# Editing a minibinder against a Sporocytophaga lipoyl-binding domain

The target, a lipoyl-binding domain-containing protein from Sporocytophaga: MVVKITHWKKKIGDHIRENEKLVSCETNKVQIELNADTDGILVFRAEKNRELIQGDIFAIVADKYVDLEEFTF

The starting minibinder, 84 residues long: QSENAFIKSLKQLAAAAPGLQLQISVKEDGSLTITIFQVPKEDGSPFTEKEFEKAIERNKDLLEKVAEKAEKAQKKIQEKLKNR

A model of the two together, with the target as the first chain:
Amino acid sequence: MVVKITHWKKKIGDHIRENEKLVSCETNKVQIELNADTDGILVFRAEKNRELIQGDIFAIVADKYVDLEEFTF
Amino acid sequence: QSENAFIKSLKQLAAAAPGLQLQISVKEDGSLTITIFQVPKEDGSPFTEKEFEKAIERNKDLLEKVAEKAEKAQKKIQEKLKNR
Repeated sequence: MVVKITHWKKKIGDHIRENEKLVSCETNKVQIELNADTDGILVFRAEKNRELIQGDIFAIVADKYVDLEEFTF
Repeated sequence: QSENAFIKSLKQLAAAAPGLQLQISVKEDGSLTITIFQVPKEDGSPFTEKEFEKAIERNKDLLEKVAEKAEKAQKKIQEKLKNR
């Protein structure tokens, strides 16, 4: 299954809460939304229109403030 | 060809707790927790150990960059905590 990133609801530096919707994605069958499973600060998000497969990283969250310029990917 | 210590730790965590979202602690004192969110399986089932290993290898370049940045961030946090 290929998942295409279509619309991010959060930006780098935002505080994320558990169960918050992070990103809308498309598959060849349906639209899905991916949610946070923990609290923290969003430090990485996969680029819009990028195609991912199961197990690929779509977001990374840190529990403490980090220098976002140093955390740019 | 040497494997980053962070990547090795992720593979050990996957072996110990397969099918769970990875969470990385750098150190107990002033530790930085980094949670990595992975695209789930279509059926929502837990990842097997082999599936985790494949996902780690597929995303190795990003994970190595994360390890670098996490190490730098953790050192800054520890410097603040050591207040002489």

The binder's second strand paired with the target's strand around F58 to V61, and the loop after it reached target L52 to D56. Its second helix lay across target I57, F44 and the C-terminal tail. All structures and binding effects here were predicted by computer, and none was measured. Each mutant was compared with the template, the best design up to that point.

## The second strand and the helix beside it

K41L/R58I/K69V greatly reduced predicted binding. Binder K41 had touched target Q54, R58 had formed a salt bridge with target D56, and K69 had hydrogen-bonded to the backbone of target E70. Hydrophobic replacements cannot make those polar bonds, but the mutant had no reliable placement to inspect.

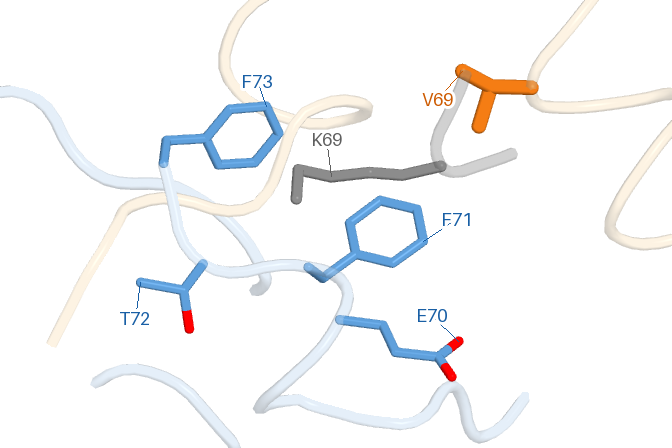
K69V overlaid on the template's pose near target E70 to F73, with the old side chain gray, the new one orange and target residues blue. Throughout, dashed lines are the polar contacts of just the one model drawn; the text follows the consensus of the predictions, so the two can differ.

F37Y/A70S left predicted binding essentially unchanged. The tyrosine kept the strand pairing and added hydrogen bonds to target D37 and T38, but lost phenylalanine's contact with target L22, perhaps an even trade. Binder S70 only grazed target F71.

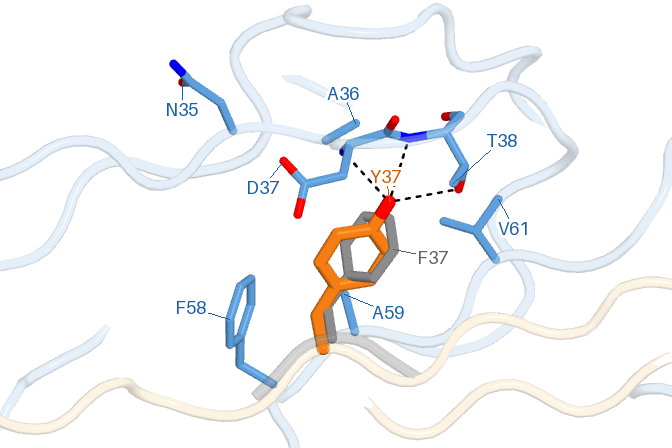
F37Y beside target A36, D37, T38, F58, A59 and V61.

With I36M/R58I, predicted binding fell sharply, and no dependable complex emerged. Binder I36 had rested against target I57 and I60. Losing R58's salt bridge was again a suspect, though the flexible methionine could also have been responsible.

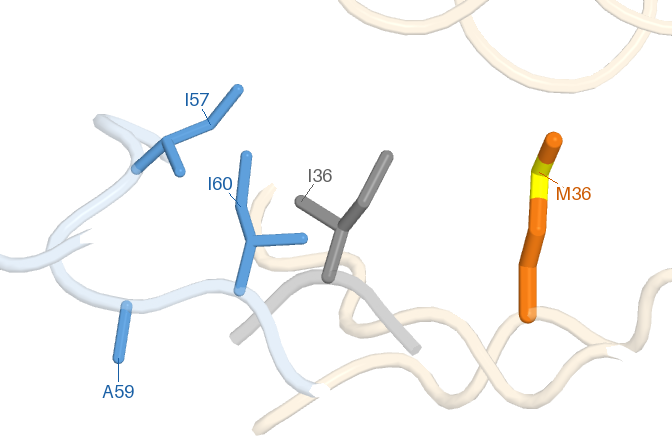
I36M overlaid on the template's pose near target I57, A59 and I60.

S31D/K76W made no appreciable difference to predicted binding. Binder position 31 bonded to target K64 through its backbone, which aspartate could do as well as serine. The new tryptophan merely brushed target Y65 and V66.

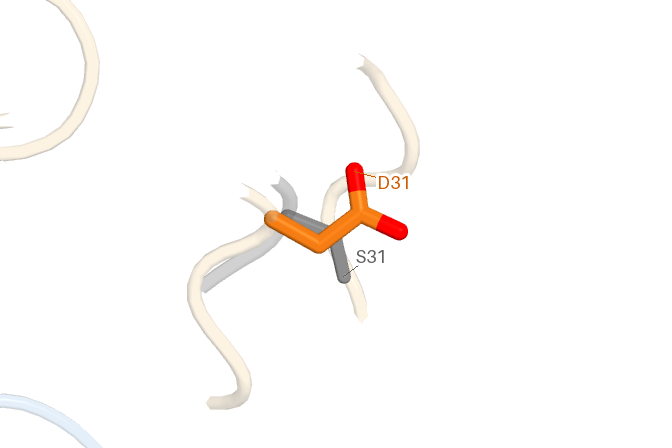
S31D, with no target residue near enough to be drawn.

Q21T/F37N/L62F improved predicted binding and became the template. Binder T21 touched target D37, as glutamine had. N37 gave up much of phenylalanine's packing, kept the strand pairing and hydrogen-bonded to the backbone of target D37. F62 retained leucine's contacts with target F44, I57 and F73 and also reached I60. A larger ring plausibly suited that hydrophobic patch, although no edit was tested alone.

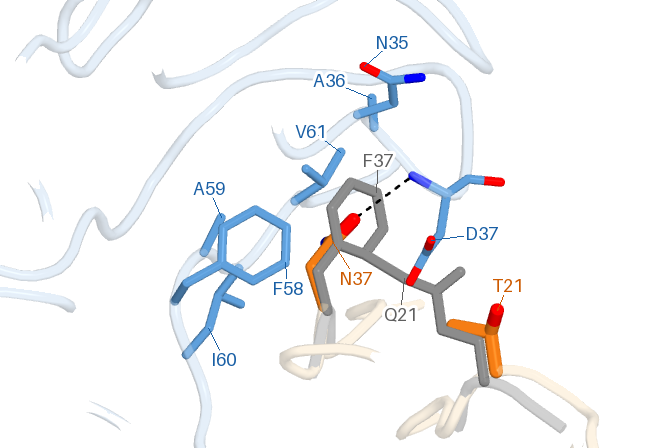
F37N and Q21T near target A36, D37, F58 and A59.

Predicted binding was greatly reduced by I36P/A55P. The prolines still touched target I57 and G55, respectively, so the contacts explained little. Proline lacks a backbone hydrogen-bond donor and may have strained the binder's strand, its helix or both.

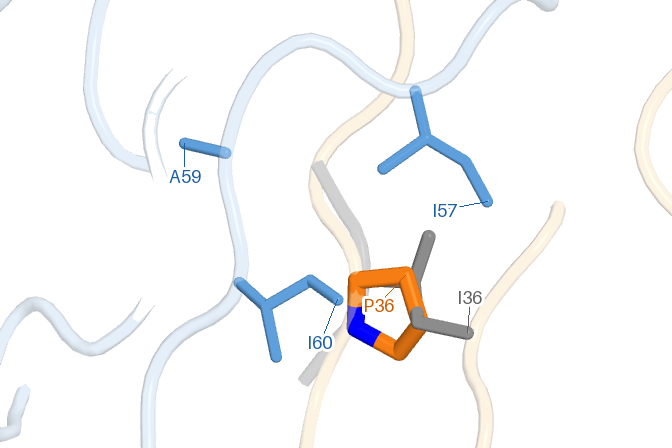
I36P beside target I57, A59 and I60.

## Where the strand meets the loop

For L20N/Q38L, predicted binding improved, and both edits were carried forward. Binder Q38 had hydrogen-bonded to the backbone of target G55. Leucine gave up that bond but lay against both G55 and I57 of the target, possibly burying more hydrophobic surface. Binder N20 made only glancing contact with target D37 and F58, while binder N37 and N59 switched their hydrogen bonds to the backbones of target A59 and G55.

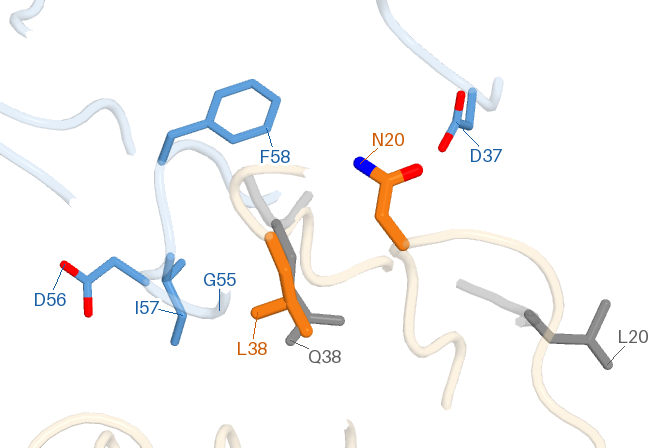
Q38L and L20N with target D37, G55, D56, I57 and F58.

V39I/F62L reduced predicted binding. Binder I39 touched the same residues as valine, including target V3, L52 and F58, and L62 still covered the hydrophobic patch. The contacts gave no clear cause, though crowding at 39 or the missing ring at 62 could have contributed.

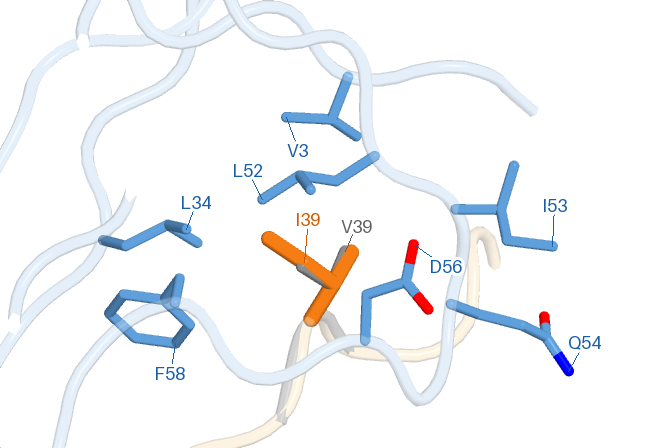
V39I among target V3, L52, I53, Q54, D56 and F58.

N20Y/E42Q/K69D also lowered predicted binding. Binder Y20 hardly reached the target, and Q42 kept glutamate's contact with target M1. D69 lost lysine's contact with target F73 and its hydrogen bond to the backbone of target E70. It also placed a negative charge beside that glutamate, a likely source of repulsion.

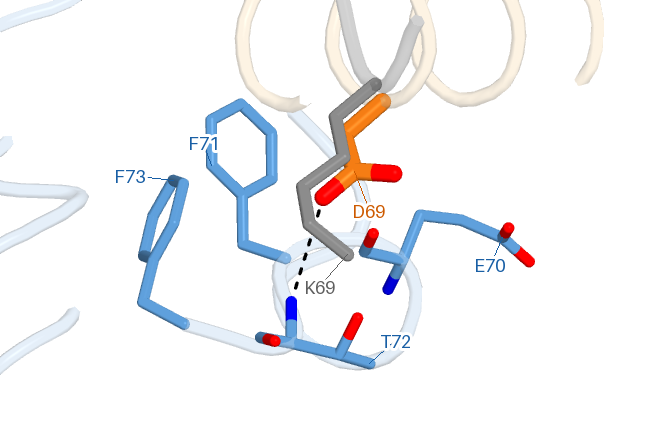
K69D near target E70, F71, T72 and F73.

S9A/V39A improved predicted binding, making this mutant the template. Binder position 9 had no steady target contact before or after. Alanine at 39 shed most of valine's packing, retaining target L52 and the backbone bonds to target G55 and D56. A small side chain may have let the loop settle more easily, or A9 may have stabilized the binder's first helix.

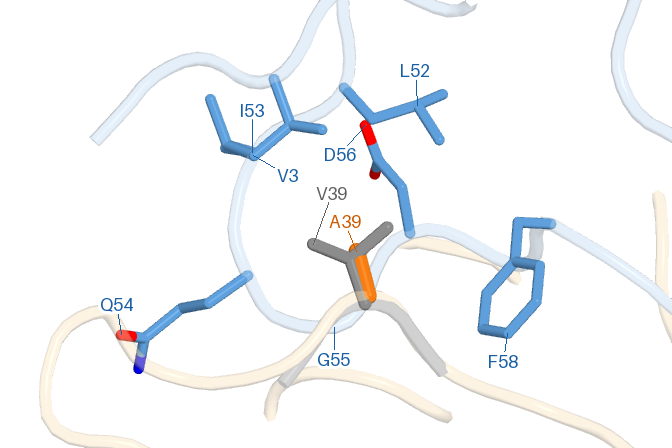
V39A near target V3, L52, G55, D56 and F58.

## Around target G55 and the ends of the interface

A large reduction in predicted binding followed L38R/A55S. Arginine lost leucine's contact with target I57. Binder S55 gained a hydrogen bond to the backbone of target G55, while binder N59 lost its own bond there. Polar groups may have fitted this close-packed spot poorly.

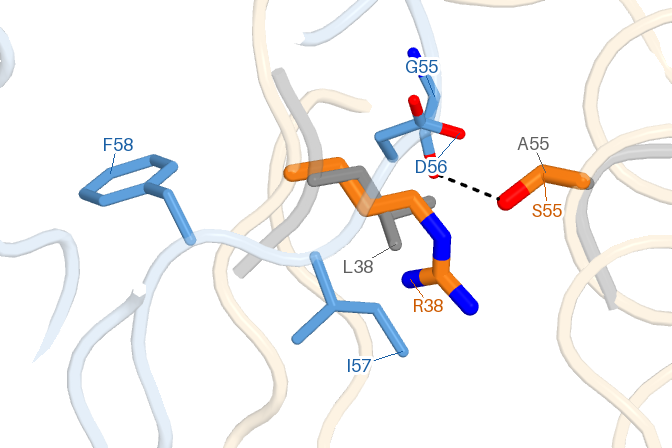
L38R and A55S around target G55, D56 and I57.

P40W/A55H/F62I cut predicted binding steeply, leaving no trustworthy pose. In the template, binder P40 had met target L34, A55 had sat against target G55, and F62 had covered the hydrophobic patch. The added bulk at 40 and 55 or the lost ring at 62 could each have been costly.

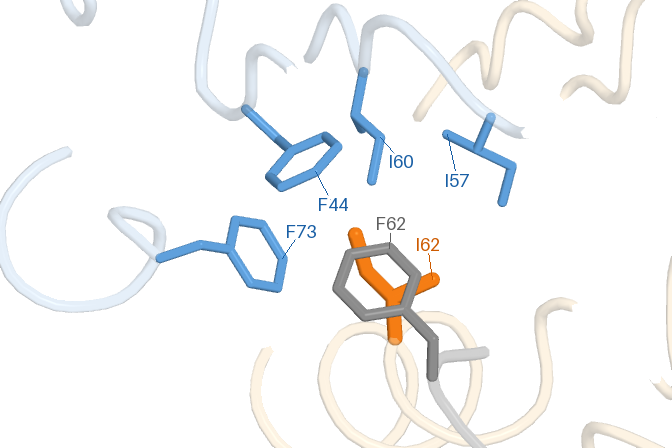
F62I with target F44, I57, I60 and F73.

A39I/E42F left predicted binding much reduced. Isoleucine restored the broad packing against target V3, I53 and F58, a further hint that extra contact at 39 was no advantage. Binder F42 still touched target M1 but could not keep glutamate's salt bridge to target K29.

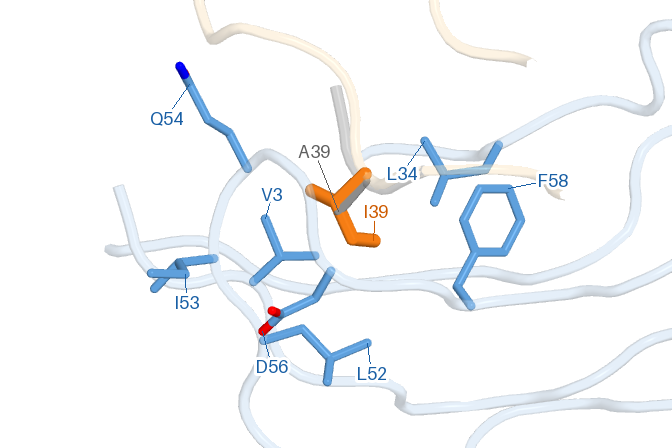
A39I among target V3, L52, I53, Q54 and F58.

Predicted binding dropped heavily with E42K/I77A. Binder K42 replaced the salt bridge to target K29 with a like charge. At the helix's far end, position 77 moved from target K64 to Y65 and V66, and binder K80 gained a salt bridge to target D67. The helix had apparently shifted, without making up for the losses.

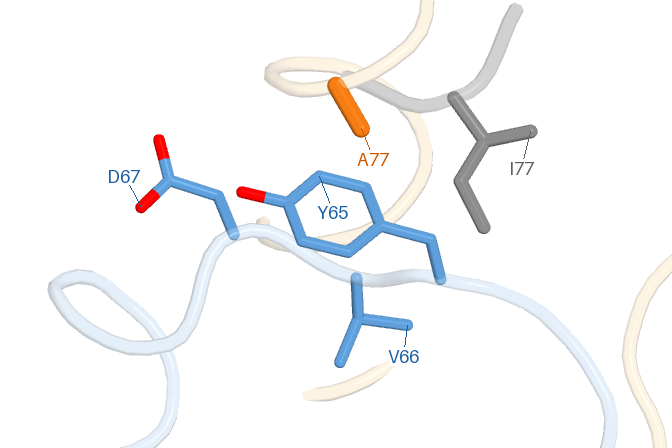
I77A near target Y65, V66 and D67, with the template overlaid on the mutant's pose.

N37F/L38Q/F62L, which restored three starting residues, strongly reduced predicted binding. Binder F37 regained its packing on target L22 and V61 but lacked asparagine's extra bond to the backbone of target A59. Q38 lost contact with target I57, and L62 stayed on the hydrophobic patch. This supported the value of the replaced residues as a group.

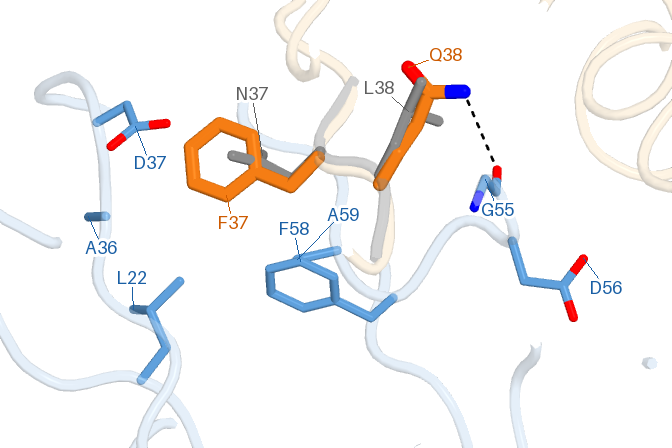
N37F and L38Q near target L22, A36, G55, F58 and A59.

For T33N/P40F/A55T, predicted binding was greatly reduced. Binder N33 added a hydrogen bond to target D63, and F40 and T55 still touched target L34 and G55. Binder N59 again lost its bond to target G55. Crowding by threonine would fit the other mutants at 55, but losing proline's rigidity at 40 could also have mattered.

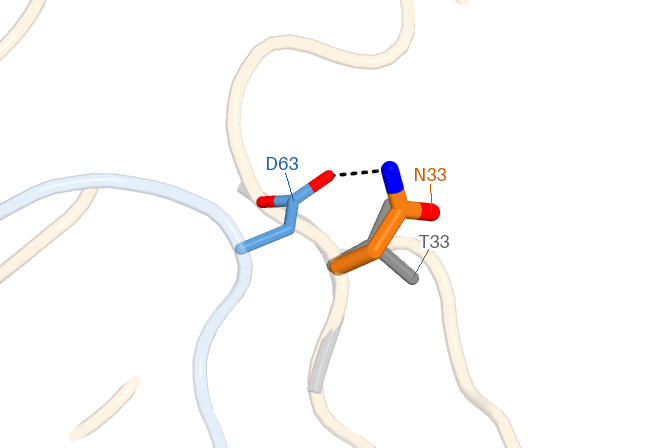
T33N beside target D63.

## The whole interface

The best design carried S9A/L20N/Q21T/F37N/Q38L/V39A/L62F. Its predicted binding was greatly improved over the start, and its interface was modelled with confidence.

Its sequence: QSENAFIKALKQLAAAAPGNTLQISVKEDGSLTITINLAPKEDGSPFTEKEFEKAIERNKDFLEKVAEKAEKAQKKIQEKLKNR

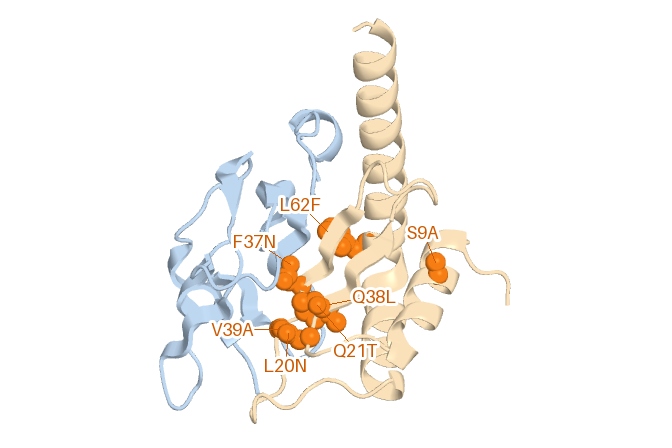
The final complex, with the target pale blue, the binder pale orange and the side chains that differ from the start as orange spheres.

The predictions favored a binder whose backbone at 33, 35, 37 and 39 paired with the target from D63 back to G55. Along that stretch they favored asparagine at 37 and a small alanine at 39, although both made fewer packing contacts than the residues they replaced. Binder I36, L38 and F62 provided hydrophobic cover for target I57, with the aromatic ring extending to target F44 and F73. Around the edges, the favored charges were binder E42, R58 and K69, facing target K29, D56 and E70.

The predictions argued against anything larger than alanine at binder position 55, isoleucine at 39, bulky aromatics in place of P40, proline in the strand or second helix, and removing or reversing those edge charges. Because edits always came in groups, each of these preferences remains an inference.